Interviewer: How does a minibinder grip a stretch of beta strands where small and nonpolar residues lie among charged ones? That is the problem posed by this site on the 10 kDa chaperonin from Thermomonosporaceae.

The target sequence is: MAIEEIGLKQGTQTYIDKEMKIGLVGARKGNNDRPPEVALYVKDDRERDLILRPGDTFLVGNQTWRLERVDEAGVDKLGAVFARIE

The starting binder is: QTETVYVDPNEDNPNEFSIYVGGVRLKVEKQSDGSYRVTAFIVPGLADFDELTVTIVKKDGSTITVKIRRLPN

Designer: It has to cover the nonpolar surface while accommodating the polar groups around it. At the outset, the binder's strands place Tyr20 and Arg25 against target Val25 and Tyr41. One binder loop brings Val43 and Leu46 to target Ala39, and another meets target Gln13. All structures here are computed, and every effect rests on a prediction model's assessment of the interface, not on measurement.

Interviewer: Each step is compared with the parent, the best design so far. What happens with Asp8Asn and Tyr20Asp together?

Designer: Predicted affinity decreases sharply, and the binder has no reliable placement. In the parent, loop residue Asp8 touches target Gln13, while Tyr20, on the second strand, covers target Gly11, Gly23, Val25 and Tyr41 and hydrogen-bonds to Gln13. Trading that ring for a short acid probably uncovers the patch, though the two mutations are not separated.

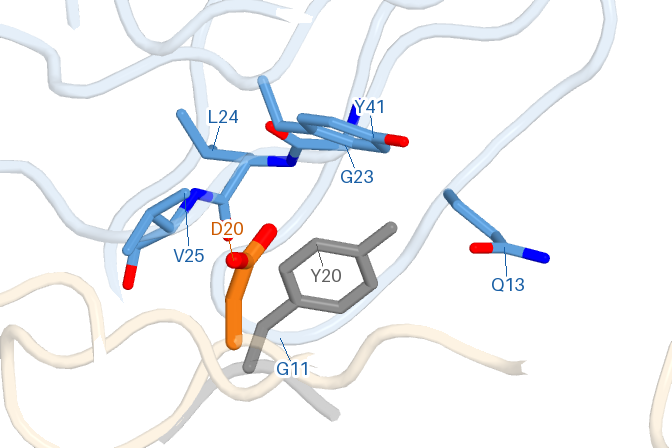
Tyr20Asp is laid onto the parent's pose near target Gln13, Val25 and Tyr41, with the old side chain gray, the new one orange and target residues blue. Dashes in these pictures mark polar contacts in a single prediction; the text goes by what most predictions agree on, which may be fewer bonds.

Interviewer: What about Leu46Phe, in a binder loop?

Designer: It is expected to enhance affinity, and this variant becomes the parent. Leucine lies against target Gly26, Ala27, Arg28 and Ala39. Phenylalanine keeps those neighbours and also reaches Glu37, Val38 and Ile51, suggesting that the small target residues leave room for a broad ring. Elsewhere, binder Arg25 gains a salt bridge to target Glu47.

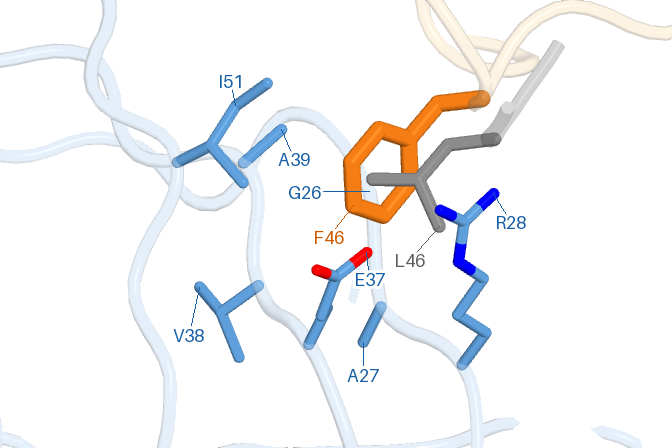
Leu46Phe is shown with target Gly26, Arg28, Glu37, Ala39 and Ile51.

Interviewer: How does the pair Tyr20His and Arg25Tyr fare?

Designer: That variant is predicted to bind far worse, with no dependable bound arrangement. Histidine offers a smaller, more polar ring at position 20. On the third strand, tyrosine cannot reproduce the arginine's salt bridges to target Glu47 and Asp49. Either loss could be responsible.

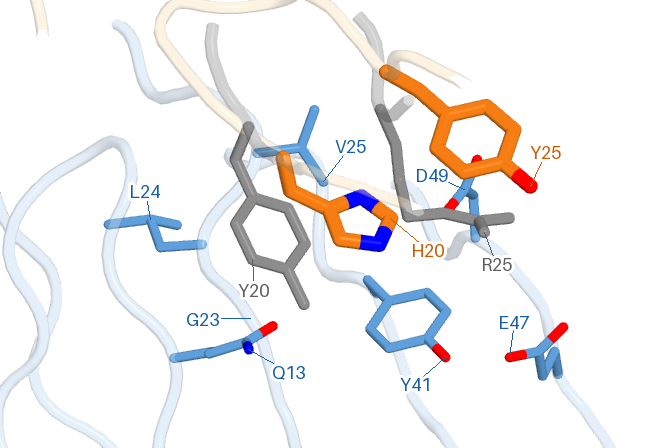
Tyr20His and Arg25Tyr appear beside target Gln13, Tyr41, Glu47 and Asp49.

Interviewer: And adding a side chain in the loop, with Gly45Leu?

Designer: It is predicted to impair binding. The backbone hydrogen bond to target Arg28 survives, but leucine adds no contact, and binder Val43 loses its hold on target Asp49 and Ile51. Glycine may permit a loop shape that seats this neighbour.

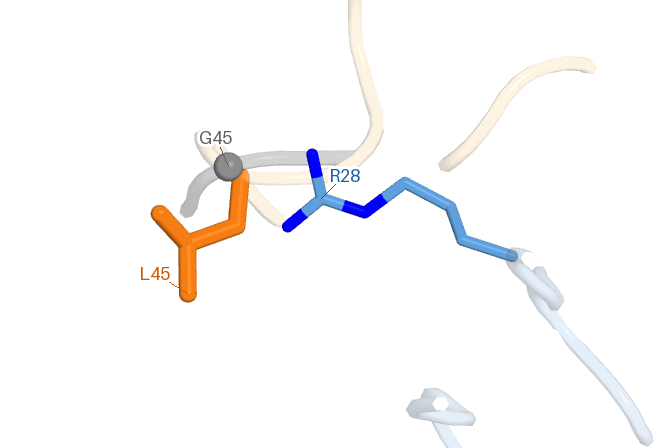
Gly45Leu is drawn next to target Arg28.

Interviewer: What do Lys27His and Val43Tyr do?

Designer: Together they are expected to reduce affinity. Histidine, on the third strand, gives up the lysine's salt bridge to target Glu47. Tyrosine, in the loop, gains a hydrogen bond to target Asp49 but loses contact with Ile51. The new bond apparently fails to offset the losses, whose separate costs are unknown.

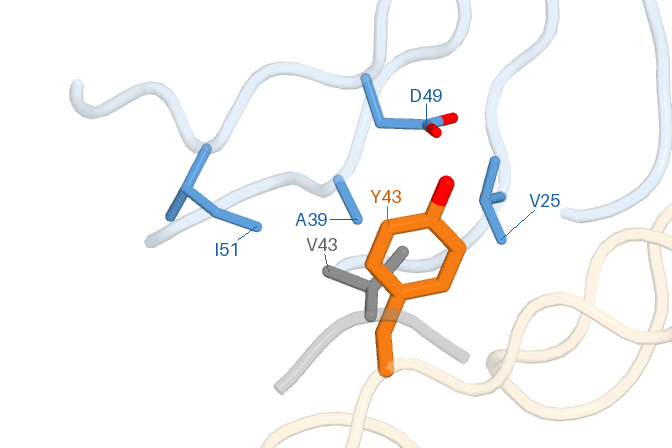
Val43Tyr is shown among target Val25, Ala39, Asp49 and Ile51.

Interviewer: Suppose the second strand takes Ser18Val and Tyr20Asn?

Designer: Predicted affinity decreases steeply, and the binder's position becomes uncertain. The serine only grazes target Gln13, Lys21 and Tyr41, so the missing tyrosine is the likelier cause, though it is not isolated. Asparagine can form hydrogen bonds but cannot cover a ring's area.

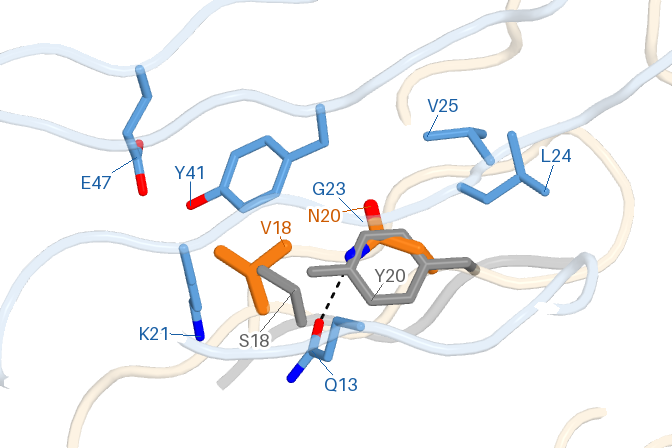
Tyr20Asn and Ser18Val appear with target Gln13, Lys21, Val25 and Tyr41.

Interviewer: What comes of Tyr20Ser with Arg25Ile?

Designer: This step is predicted to impair binding severely, leaving no trustworthy model of the complex. Both original side chains rest on target Val25 and Tyr41. Serine is probably too short to reach them, and isoleucine, although nonpolar, has no charge to offer the nearby acids.

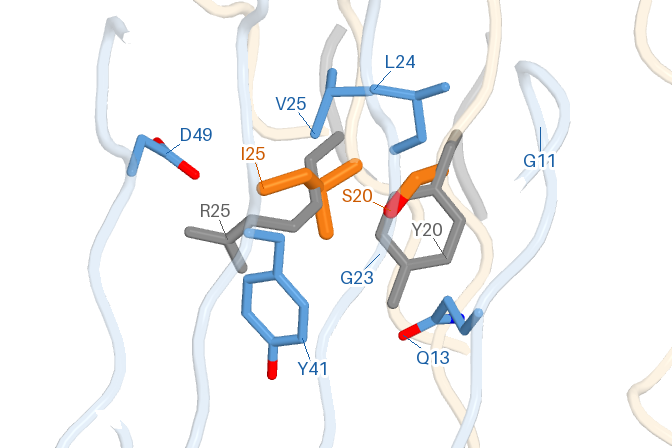
Tyr20Ser and Arg25Ile are drawn with target Gln13, Val25, Tyr41 and Asp49.

Interviewer: How about Val43Ile?

Designer: Predicted affinity increases, so Ile43 joins Phe46 in the parent. It touches the same target residues as valine: Val25, Ala39, Asp49 and Ile51. Binder Arg25 even loses its bridge to target Glu47, so the contacts alone do not explain the gain. The extra carbon may simply fill the space more closely.

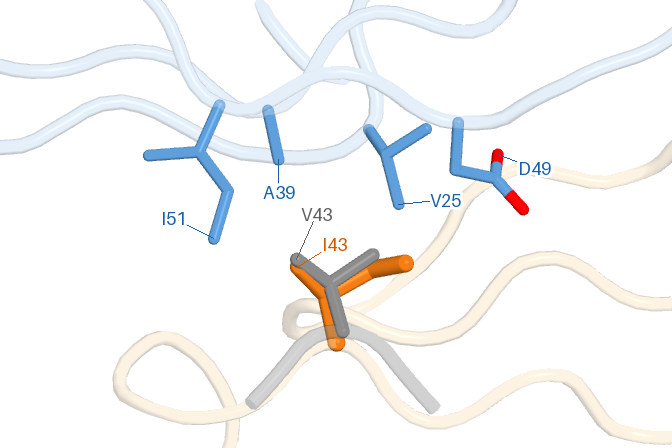
Val43Ile is shown against target Val25, Ala39, Asp49 and Ile51.

Interviewer: What is the effect of Phe46Gln?

Designer: It is expected to reduce affinity greatly. Glutamine hydrogen-bonds to target Glu37 and the Ala27 backbone, but its packing shrinks to Gly26 and Ala39. Polar groups must shed water to form such bonds, which may be why they compensate so poorly for the ring's broad nonpolar contact.

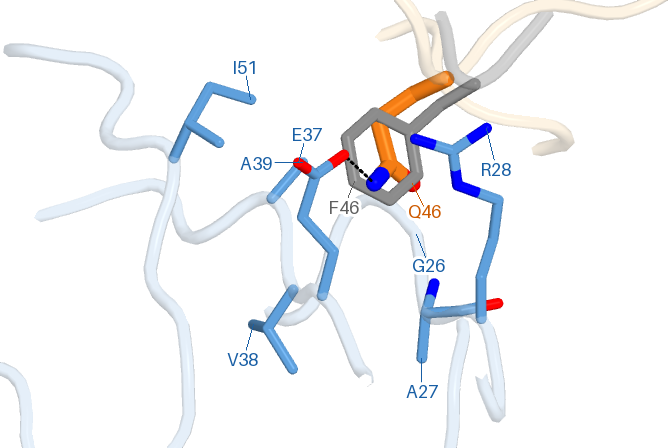
Phe46Gln appears with target Gly26, Ala27, Glu37, Ala39 and Ile51.

Interviewer: And Asn10Tyr combined with Ile43Val?

Designer: The combination is predicted to bind worse. Loop residue Asn10 hydrogen-bonds to target Gln13 and leans on Tyr15, whereas tyrosine finds no lasting partner. Valine keeps isoleucine's neighbours but reverses a favorable mutation, so the share due to position 10 is unclear.

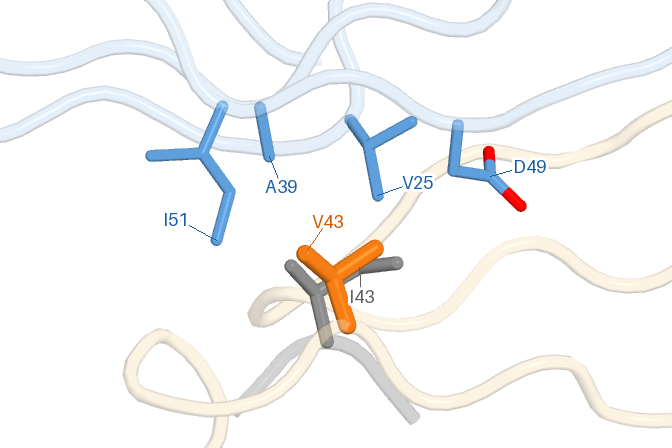
Ile43Val is drawn among target Val25, Ala39, Asp49 and Ile51.

Interviewer: Tyr20Phe removes a hydroxyl. What follows?

Designer: Predicted affinity decreases. The ring still covers its patch, but the hydrogen bond to target Gln13 is gone, and binder Asn10 also loses contacts with target Gln13 and Tyr15. The hydroxyl seems to help organize the polar edge of the site.

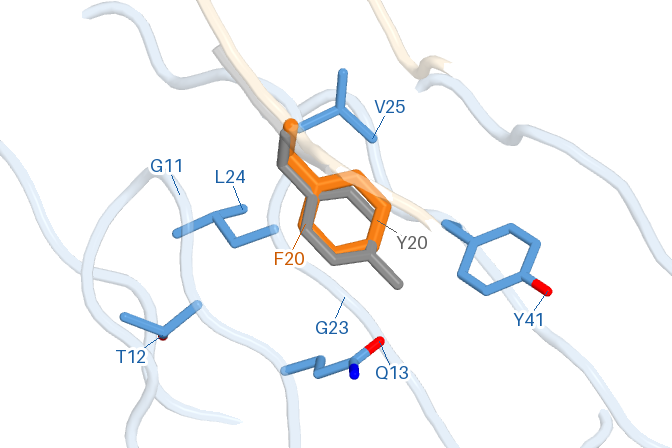
Tyr20Phe is shown with target Gly11, Gln13, Gly23, Val25 and Tyr41.

Interviewer: What about Gly23Leu, at the binder's own position 23?

Designer: That loop mutation is expected to reduce affinity. Glycine just brushes target Val25, and leucine adds only glancing contact with Gln10 and Gly26. Meanwhile binder Ile43 loses contact with target Val25, so the bulk may disturb existing packing while supplying little of its own.

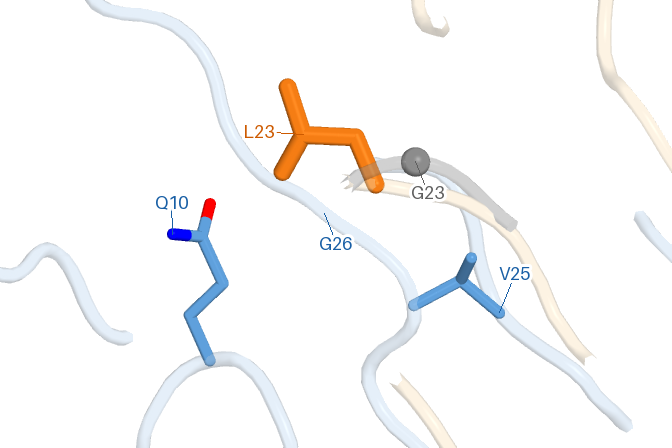
Binder Gly23Leu appears near target Gln10, Val25 and Gly26.

Interviewer: What does Arg25Ala do?

Designer: The variant is predicted to bind much worse and cannot be placed with confidence. Arginine lies along target Val25 and Tyr41 and pairs its charge with Asp49. This single mutation shows that the side chain matters in the model, but it removes reach and charge at once, so their roles remain entangled.

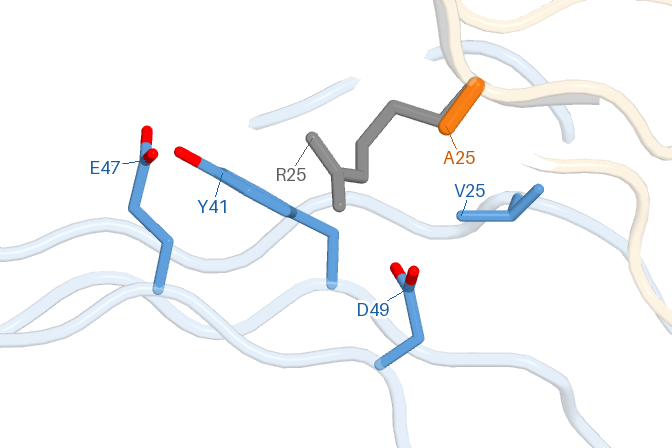
Arg25Ala is drawn with target Val25, Tyr41, Glu47 and Asp49.

Interviewer: And lengthening an acid, with Asp8Glu?

Designer: Predicted affinity is essentially unchanged, and the parent stays. Glutamate touches target Thr12 as well as Gln13, but that extra reach, with the same negative charge, appears to be worth little.

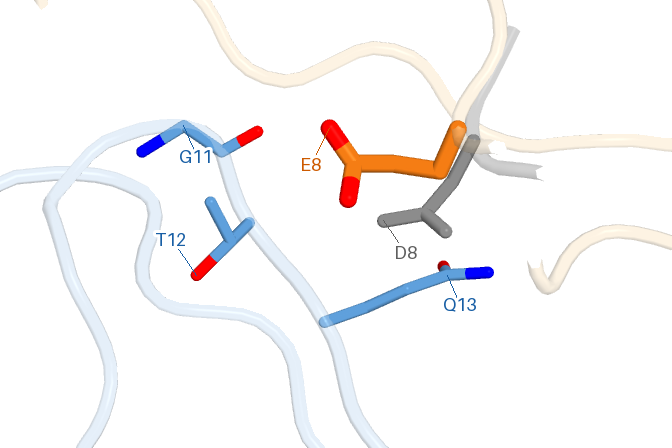
Asp8Glu is shown beside target Gly11, Thr12 and Gln13.

Interviewer: How does Gly45Trp fare?

Designer: It is predicted to impair binding. The backbone still bonds to target Arg28, yet the large ring gains nothing, and binder Ile43 slips off target Val25 and Ile51. Binder Asn10 also loses a hydrogen bond to target Gln13. As with leucine, a side chain here seems to unsettle the loop.

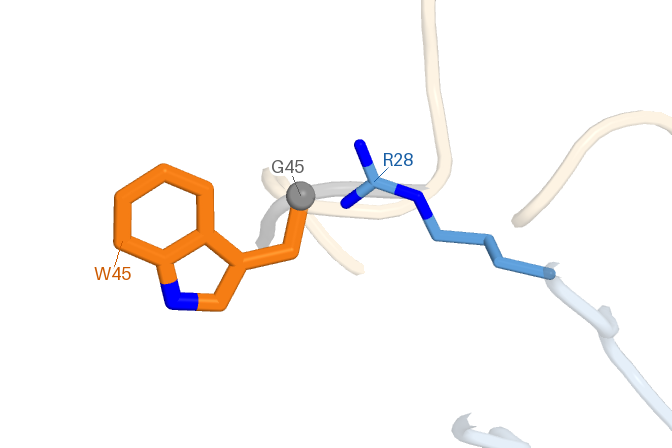
Gly45Trp appears alongside target Arg28.

Interviewer: What happens with Asp8Gln and Asp12Lys?

Designer: They are predicted to improve binding greatly, and both pass into the parent. Glutamine rests on target Thr12 and Gln13 and hydrogen-bonds to the Gly11 backbone. In the same loop, Asp12 scarcely meets target Tyr15, while lysine lies against it, bonds to it through the main chain, and also bonds to the backbone of target Lys18. Binder Ser18 gains a hydrogen bond to target Lys21, although binder Asn10 leaves target Tyr15. Replacing short acids with longer hydrogen-bond donors plausibly suits these backbone groups, but neither mutation can take sole credit.

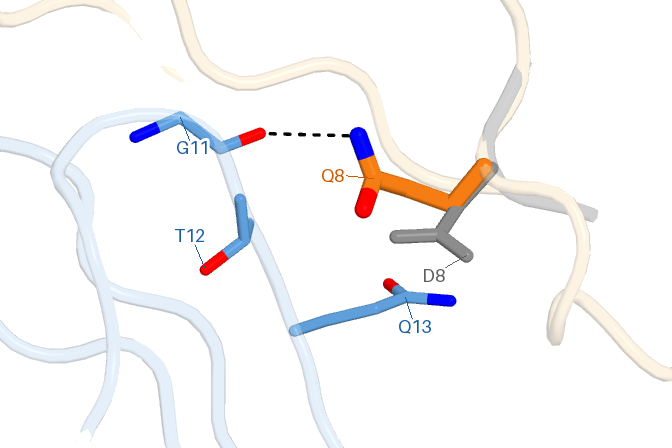
Asp8Gln is drawn with target Gly11, Thr12 and Gln13.

Interviewer: What about Glu16Asp with Phe46Asp?

Designer: Predicted affinity decreases drastically, and no convincing bound position emerges. Glu16, on the second strand, sits near the like charge of target Glu47, and aspartate keeps that charge. The likelier problem is position 46, where a short acid replaces the ring next to target Glu37. That fits the glutamine result, though this pair cannot prove it.

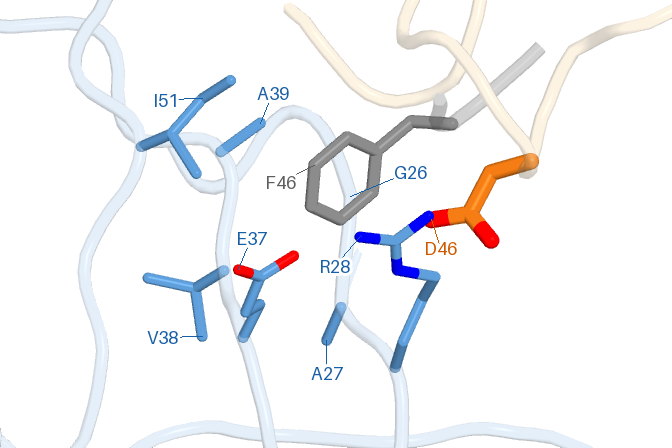
Phe46Asp is laid onto the parent's pose near target Arg28, Glu37, Ala39 and Ile51.

Interviewer: And Tyr20Trp with Gly45Glu?

Designer: The pair is expected to reduce affinity strongly. Tryptophan retains most of tyrosine's packing and a hydrogen bond to target Gln13, while glutamate keeps the backbone bond to target Arg28. Binder Ile43 loses target Ile51, echoing the other replacements of Gly45. These modest shifts do not explain so large a drop.

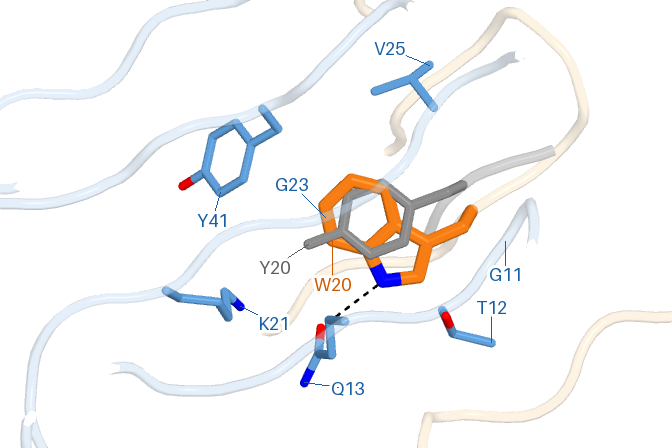
Tyr20Trp is shown with target Gln13, Gly23, Val25 and Tyr41.

Interviewer: Which design ranks highest overall?

Designer: The one carrying Asp8Gln, Asp12Lys, Val43Ile and Leu46Phe. It is predicted to bind far better than the start, with a confidently modelled interface.

Its sequence is: QTETVYVQPNEKNPNEFSIYVGGVRLKVEKQSDGSYRVTAFIIPGFADFDELTVTIVKKDGSTITVKIRRLPN

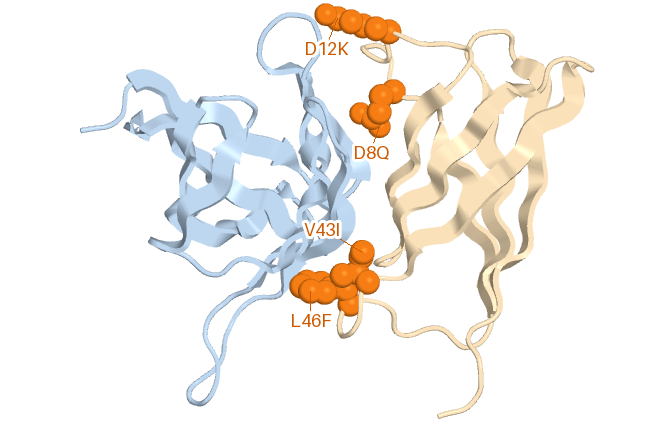
The whole final complex shows the target in pale blue and the binder in pale orange, with side chains that differ from the start as orange spheres.

Interviewer: So what does this target want from a binder?

Designer: The predictions favor aromatic rings over the target's small residues. Tyrosine suits binder position 20, covering target Gly23 and Val25 while bonding to Gln13, and phenylalanine suits position 46, over target Gly26 and Ala39. They also favor isoleucine at 43 and arginine at 25, which combines packing with a salt bridge to target Asp49. At the polar edge, they prefer binder Gln8 and Lys12 as a pair, both bonding to the target's backbone.

They disfavor polar or acidic replacements for the binder's Phe46, truncation of Arg25, and bulky side chains at its loop glycines 23 and 45. Every variant lacking Tyr20 is predicted to bind worse, even with another ring there. New hydrogen bonds appear useful when the nonpolar packing stays intact, and a poor trade when they displace it.